Target, a bacterial acylphosphatase: MERIRCTVHGRVQGVGFRYWTQKKATSLGLSGWVKNCSDGTVQLEATGLEEQLSDLVEALNEGPLFSKVTQVDCKRLQSSGATENEFLIND

Starting design, a 92-residue minibinder: SPKIRKEIYELAEKLLSEGDYSQYVQDNVRDFAGFIVKNFINNIEAAKEFIEEAKKLLEKVEKEEESEEVEDEKIIAKFVLPILFELLKKLQ

Computed backbone of the complex, before any changes:
């Protein structure tokens, strides 16, 4: 089990990005959260197997129909026990 | 204009009430009502440009192979256009 933090830039708020991310992450068996940030970005953390996390990151570069993703910044987090049982929308 | 903002949110709720839509679709439509107000209430030219973009995206998704995801995207796009047109009407 690994944990990543991603920040998604572009036209990504108000276009269903959080709901799309929750649906995608859940279908991949990932737990974590996604939120809108005050700087206009979408931020998320996800916990799961490396292959499914890689699939999520790949999908984030496309996003839902009305999104325009310009950059996805992801980093691996140091291990601390994940607390989520599912993939949640925060905020 | 608070009146126009309120009317746009009310239109979104009215349109949602006319059918039996998934929670995913409902959440998206409400998200878009906010996006439309935030980005276009003071920028009629940007609204016109986004309408043309939305028409192209709807045309694109209508040609895609059917799936649950594609069907949801079609429904969401079909809500976005009337809300945008109503905003334009109120701004002119």
């Amino acid at each position: 089990m690994e944990r990543i933090r991603c920040t998604v830039h572009g036209r990504v708020q108000g276009v269903g990005f959080r709901y799309w991310t929750q649906k995608k992450a859940t279908s991949l068996g990932l737990s974590g959260w996604v939120k809108n940030c005050s700087d206009g970005t979408v931020q998320l953390e996800a916990t799961g197997l490396e292959e499914q996390l890689s699939d999520l990151v790949e999908a984030l570069n496309e996003g839902p129909l009305f999104s325009k993703v310009t950059q996805v910044d992801c980093k691996r987090l140091q291990s601390s026990g994940a607390t989520e049982n599912e993939f949640l929308i925060n905020d | 204009s608070p009146k126009i903002r309120k009317e746009i949110y009310e239109l979104a709720e009215k349109l949602l009430s006319e059918g039996d839509y998934s929670q995913y679709v409902q959440d998206n439509v409400r998200d878009f009502a906010g996006f439309i107000v935030k980005n276009f209430i003071n920028n009629i030219e940007a609204a016109k440009e986004f309408i043309e973009e939305a028409k192209k995206l709807l045309e694109k998704v209508e040609k895609e192979e059917e799936s649950e995801e594609v069907e949801d995207e079609k429904i969401i796009a079909k809500f976005v256009l009337p809300i945008l047109f109503e905003l334009l009407k109120k701004l002119q």

The site on the target includes a loop carrying R11 and Q13 to G16, the helix that follows with F17 to W20, K23 and K24, and another loop carrying L65, F66 and K68. The binder faces it with helices 2, 3 and 4. Each trial makes a swap in the best design so far, the incumbent, and is compared with it. All structures and binding effects here are computed, not measured, and may be mistaken.

Trial 1 is L57F, in binder helix 3, where the leucine rests against target L65 and F66. Owing to this swap, the complex is predicted to weaken greatly. The phenylalanine reaches the same residues, so the trouble may be fitting a larger, rigid ring into the leucine's space.

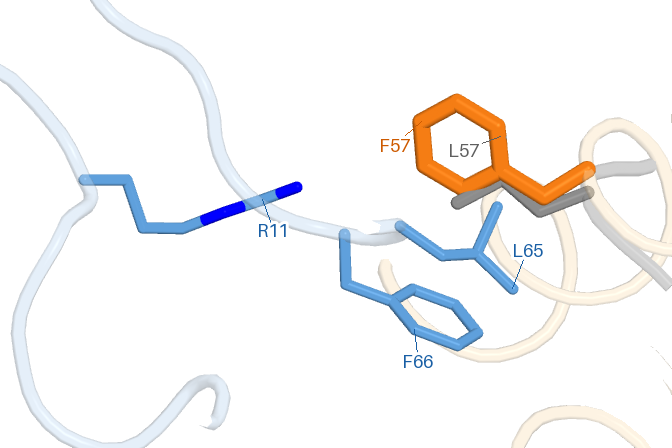
L57F beside target R11, L65 and F66, with the old side chain in gray, the new one in orange and target residues in blue. The close-ups each come from a single predicted structure, whose polar contacts are dashed; the description keeps to bonds found in a majority of the models.

Trial 2, E69P, replaces a helix 4 glutamate that only grazes target W20 and K24. The binder bearing it is predicted to fall far short of the incumbent. The proline has no lasting contact with the target, although binder N28 now meets target Y19. Proline lacks a backbone NH and probably disturbs the helix.

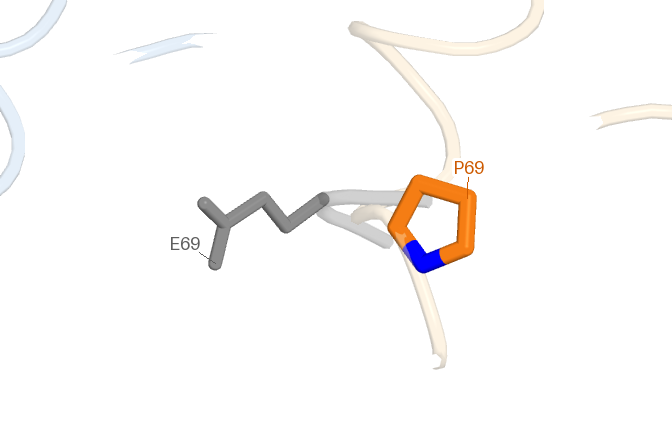
E69P, with the old binder laid onto the new pose and no target residue near enough to draw.

Trial 3, V61P, changes a helix 3 valine that touches target L65. Predicted binding goes down sharply. Position 61 loses its hold on the target and binder A77 leaves target F66, while binder N28 gains contact with target Y19. A proline may distort this helix and shift the packing around it.

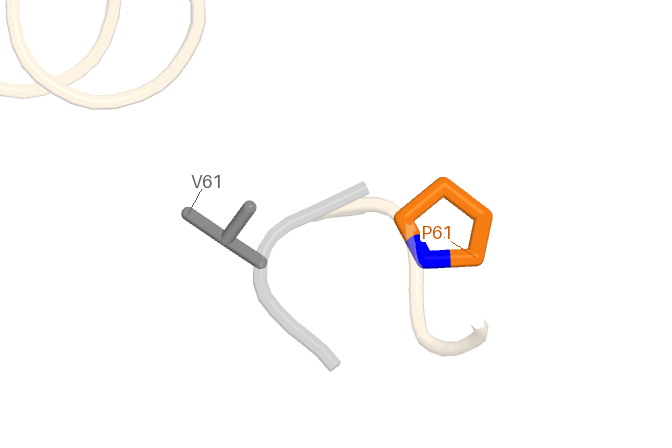
V61P, with the old binder superposed on the new pose and no target residue within drawing range.

Trial 4 is F32S, in helix 2, where the ring lies against target V15 and F66. The swap leaves the modelled complex much weaker. Serine merely brushes target G14, and is probably too small and polar to cover this hydrophobic patch.

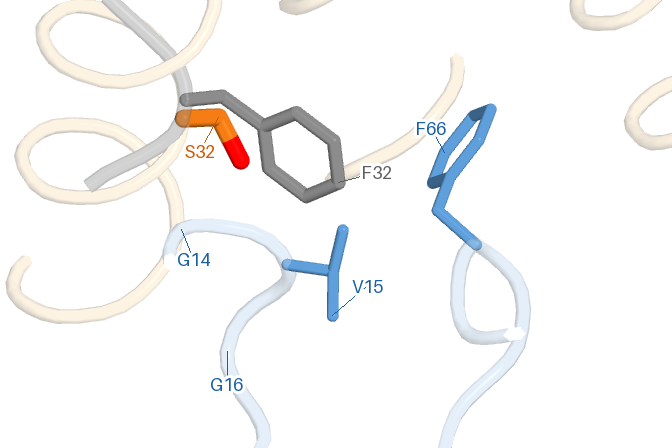
F32S with target G14, V15, G16 and F66.

Trial 5 is D31E. This helix 2 aspartate touches target G14 and Y19, hydrogen-bonds to the G16 backbone and forms a salt bridge with R18. The binder bearing D31E outperforms the incumbent in the prediction and takes its place. Glutamate keeps those contacts and adds a hydrogen bond to the backbone of target V15. Its extra reach may seat the carboxylate better among the loop's NH groups in this design.

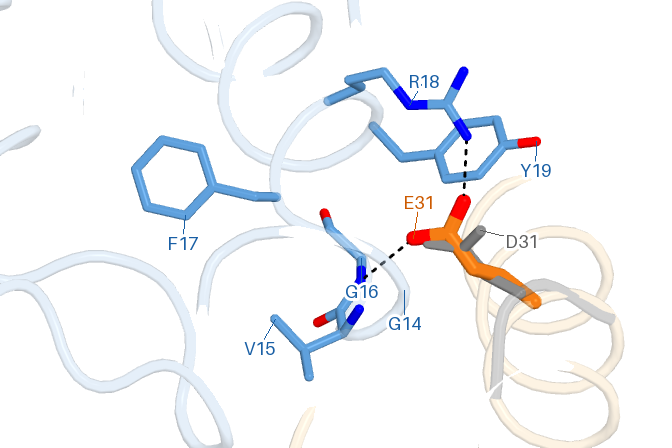
D31E with the target stretch from G14 to Y19.

Trial 6, D27F, replaces a helix 2 aspartate lying against target Y19. Computed binding drops steeply. The ring still touches Y19, but hydrogen bonds vanish elsewhere: binder E31 to the target V15 backbone, binder E69 to target W20, and binder E73 to the target L65 backbone. The added bulk seems to nudge the binder out of position.

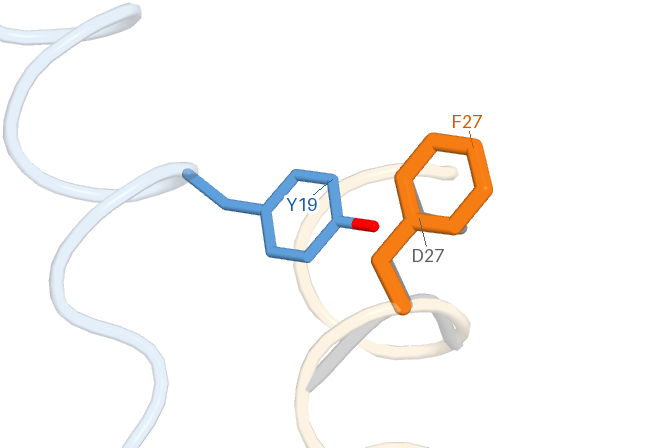
D27F next to target Y19.

Trial 7 is E73R, in helix 4, where the glutamate touches target L65 and hydrogen-bonds to its backbone. With this swap, the complex is expected to weaken considerably. Arginine stays against L65 without the hydrogen bond, and binder E69 loses its bond to target W20. Its length, its positive charge or both may be responsible.

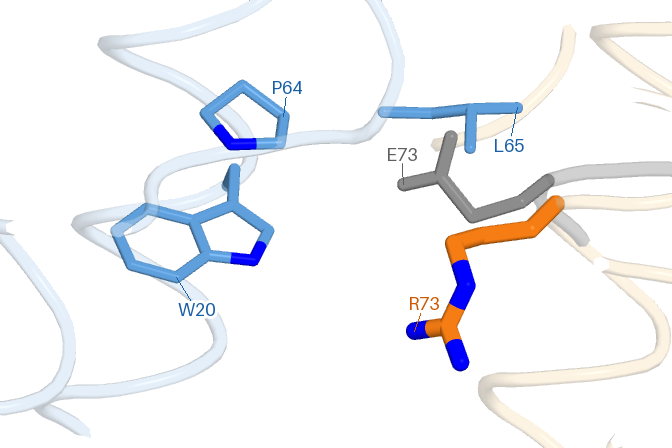
E73R with target W20, P64 and L65.

Trial 8, F50M, alters a helix 3 ring that contacts target F66. The resulting binder is predicted to underperform the incumbent. Methionine also reaches F66, but a flexible chain probably gives less support than an aromatic ring.

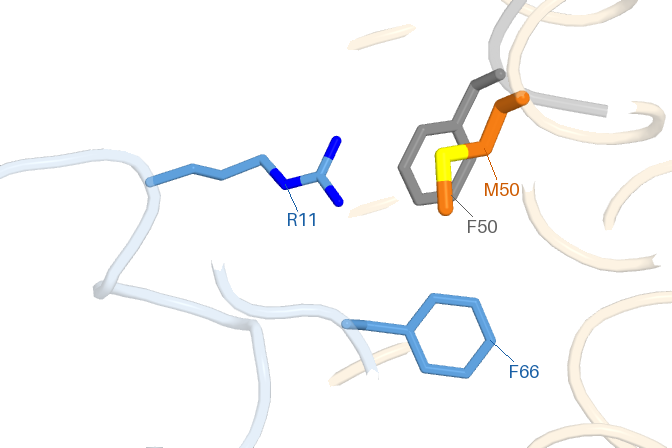
F50M with target R11 and F66.

Trial 9 is N28V, at a helix 2 asparagine that only skims target V15, G16 and Y19. Predicted binding goes up, and N28V joins D31E in the incumbent. Valine settles against target G16 and Y19, suggesting that a compact nonpolar group fills this spot better than an amide.

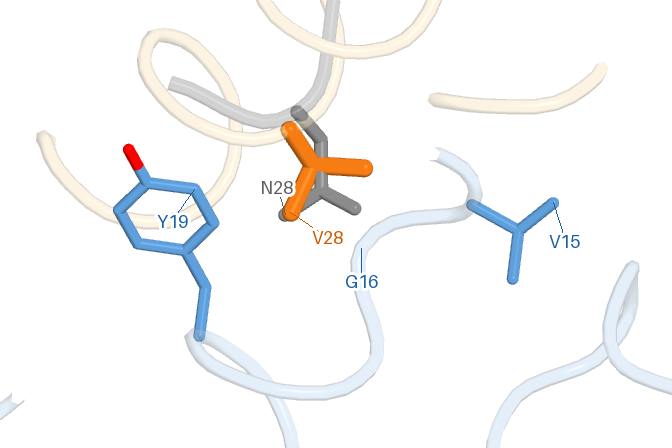
N28V with target V15, G16 and Y19.

Trial 10, E73Q, returns to the glutamate that touches target L65 and bonds to its backbone. The modelled complex stays about as strong as before, and the incumbent keeps E73. Glutamine preserves these contacts, although the salt bridge from binder D72 to target K23 is lost. A negative charge therefore seems unnecessary at position 73, and size and hydrogen bonding may matter more.

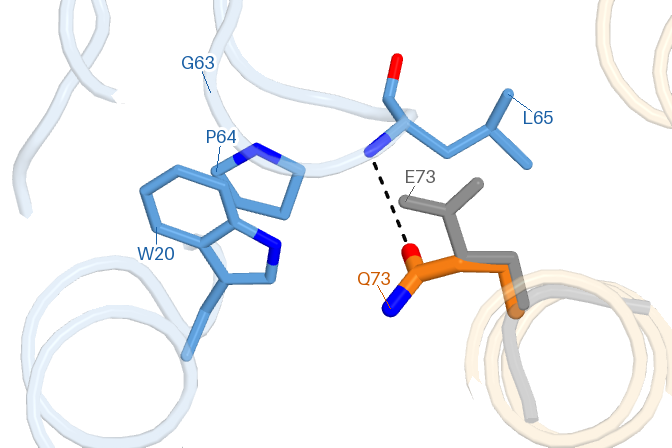
E73Q with target W20, G63, P64 and L65.

Trial 11, V28Y, replaces the valine that sits against target G16 and Y19. The binder bearing it trails the incumbent badly in predicted binding. Tyrosine contacts target V15, G16 and P64 and hydrogen-bonds to the V15 backbone, but leaves Y19. Binder E68, E69 and E73 also lose contacts with target K23, W20 and L65, respectively. The large ring may wedge that side of the interface open.

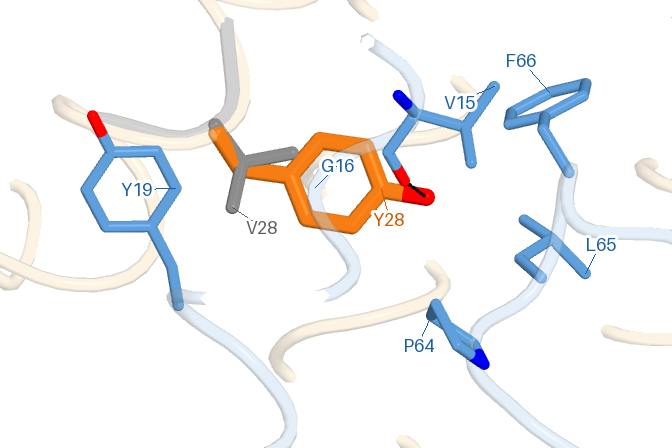
V28Y with target V15, G16, Y19 and P64 to F66.

Trial 12 is F32L, at the ring spanning target V15 and F66. Computed binding rises, so the incumbent now carries D31E+N28V+F32L. Leucine keeps the same partners, while binder E69 loses its hydrogen bond to target W20. The contacts alone do not explain the gain. Leucine may fit more easily while supplying the hydrophobic cover that serine lacks.

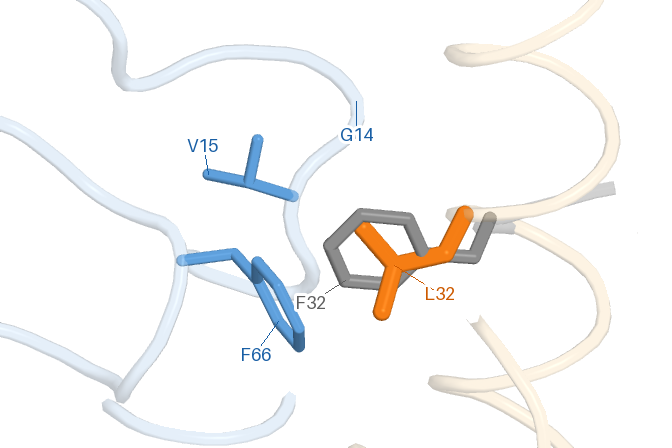
F32L with target G14, V15 and F66.

Trial 13 repeats V28Y, now alongside binder L32, with the valine again touching target G16 and Y19. Owing to the swap, the predicted complex becomes far weaker. Tyrosine makes the same contacts as in trial 11. Binder I76 gains target L65, and binder L81 and L84 gain target F66. However, binder E31 and L32 lose their links to target V15, and binder E69 loses its salt bridge to target K24. The ring again appears to displace the binder.

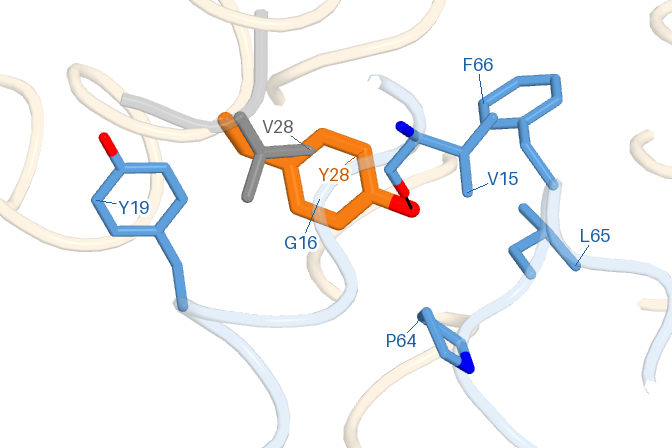
V28Y in the L32 binder, with target V15, G16, Y19 and P64 to F66.

Trial 14, F35Y, changes a helix 2 ring lying across target R11, G14 and V15. This binder is predicted to perform like the incumbent, which stays. Tyrosine covers the same residues, and binder E69 regains its hydrogen bond to target W20. The added hydroxyl apparently contributes little.

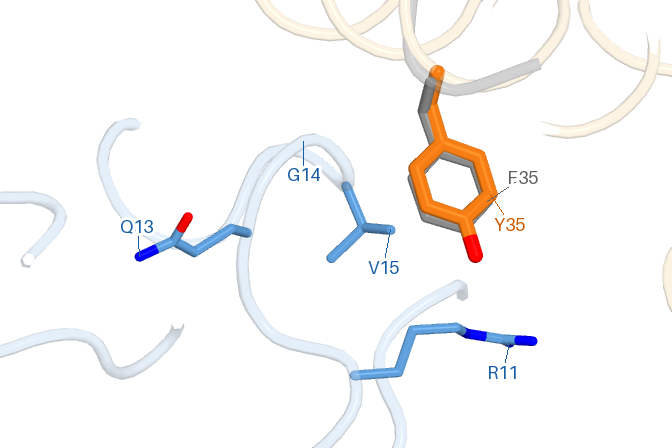
F35Y with target R11, Q13, G14 and V15.

Trial 15 is L32I, at the leucine contacting target V15 and F66. Predicted binding stays about level, and L32 is retained. Isoleucine touches the same residues, so either branching pattern seems to fit this patch.

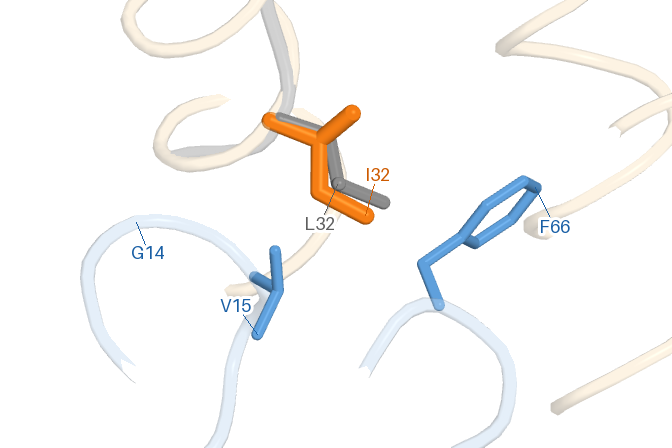
L32I with target G14, V15 and F66.

Trial 16, F35S, revisits the ring on target R11, G14 and V15. The computed complex holds roughly as before, and the swap is not carried forward. Serine gives up R11 and V15 but touches target G14 and hydrogen-bonds to its backbone, while binder E69 bonds to target W20. These polar contacts may offset the lost packing.

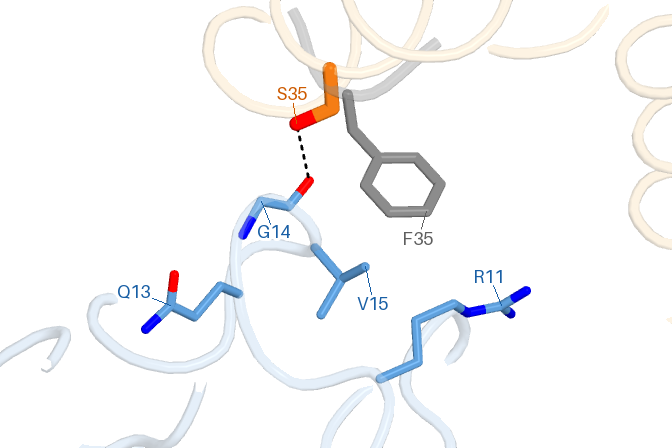
F35S with target R11, Q13, G14 and V15.

Trial 17 is E31D. The glutamate touches target G14 and Y19, bonds to the V15 and G16 backbone, and pairs with R18. The binder bearing E31D roughly matches the incumbent in the prediction, so E31 stays. Aspartate now makes all those contacts, including the V15 bond it lacks in the starting design, and also rests on G16. Binder L32 gains a backbone-to-backbone hydrogen bond with target G14, while binder V28 leaves target Y19. With V28 and L32 present, the loop may come close enough for the shorter acid.

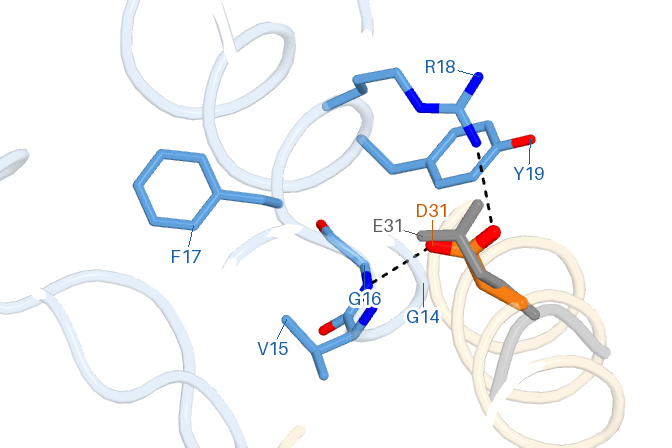
E31D with the target stretch from G14 to Y19.

Trial 18, Y24A, replaces a helix 2 tyrosine lying against target Y19, W20 and K23. Expected binding goes down. Alanine makes no stable contact with the target. Binder E31 leaves target Y19 and bonds to the target G14 backbone, and binder E69 bonds to target W20. These new bonds apparently cannot replace the ring's broad cover of the target helix.

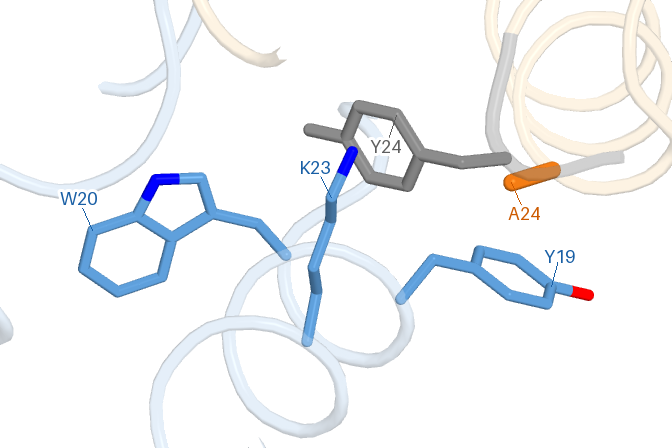
Y24A with target Y19, W20 and K23.

Trial 19 is F35G, again at the ring on target R11, G14 and V15. With this swap, the modelled complex weakens. Glycine hardly reaches G14, although binder E31 gains contact with target G16. It offers neither a ring's packing nor serine's hydroxyl and may also loosen the helix, which could explain why it differs from the other swaps here.

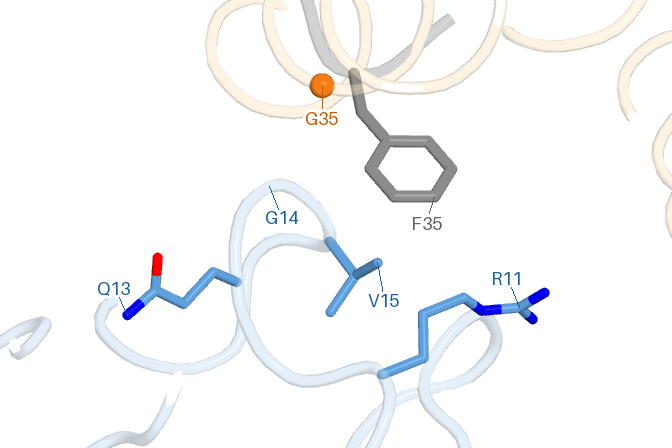
F35G with target R11, Q13, G14 and V15.

The best design overall is D31E+N28V+F32L, with all its swaps in helix 2. It is predicted to bind far better than the starting design, and its interface is modelled with confidence.

Final design: SPKIRKEIYELAEKLLSEGDYSQYVQDVVRELAGFIVKNFINNIEAAKEFIEEAKKLLEKVEKEEESEEVEDEKIIAKFVLPILFELLKKLQ

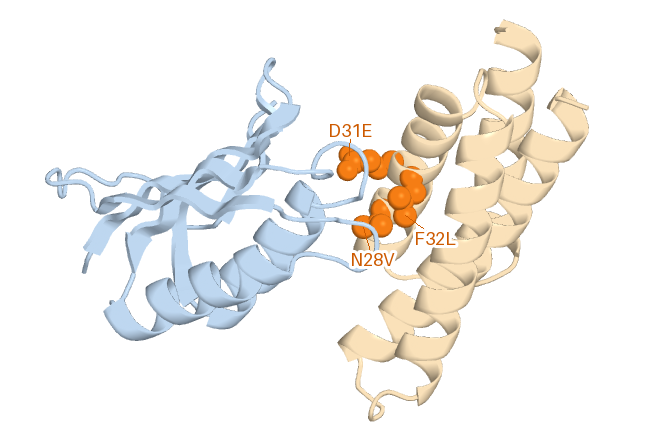
The whole final complex, with the target in pale blue, the binder in pale orange and the side chains of D31E+N28V+F32L as orange spheres.

The predictions favor a binder whose helix 2 fits closely against the target loop from G14 to G16. Binder position 31 suits an acid that bonds to this backbone and pairs with target R18. Glutamate does better in the starting design, and aspartate does about as well once V28 and L32 are present. Position 28 favors compact, nonpolar valine, and position 32 favors leucine or isoleucine against target V15 and F66. Position 35 accepts either an aromatic ring or a hydrogen-bonding serine.

Around this center, the predictions favor keeping binder Y24 across target Y19, W20 and K23, with binder D27 beside it. Target F66 sits in a hydrophobic cradle of binder L32, F50, A54, L57, I76, A77 and V80, of which only positions 32, 50 and 57 are tested. Binder E53, E69 and D72 form salt bridges with target R11, K24 and K23, respectively, though no trial isolates the value of those charges. Binder position 73 takes glutamate or glutamine.

The binder swaps to avoid, by these predictions, are bulky rings at 27, 28 and 57, proline at helical positions 61 and 69, and arginine at 73. Serine at 32 is also very costly, while alanine at 24, glycine at 35 and methionine at 50 carry smaller but clear predicted penalties.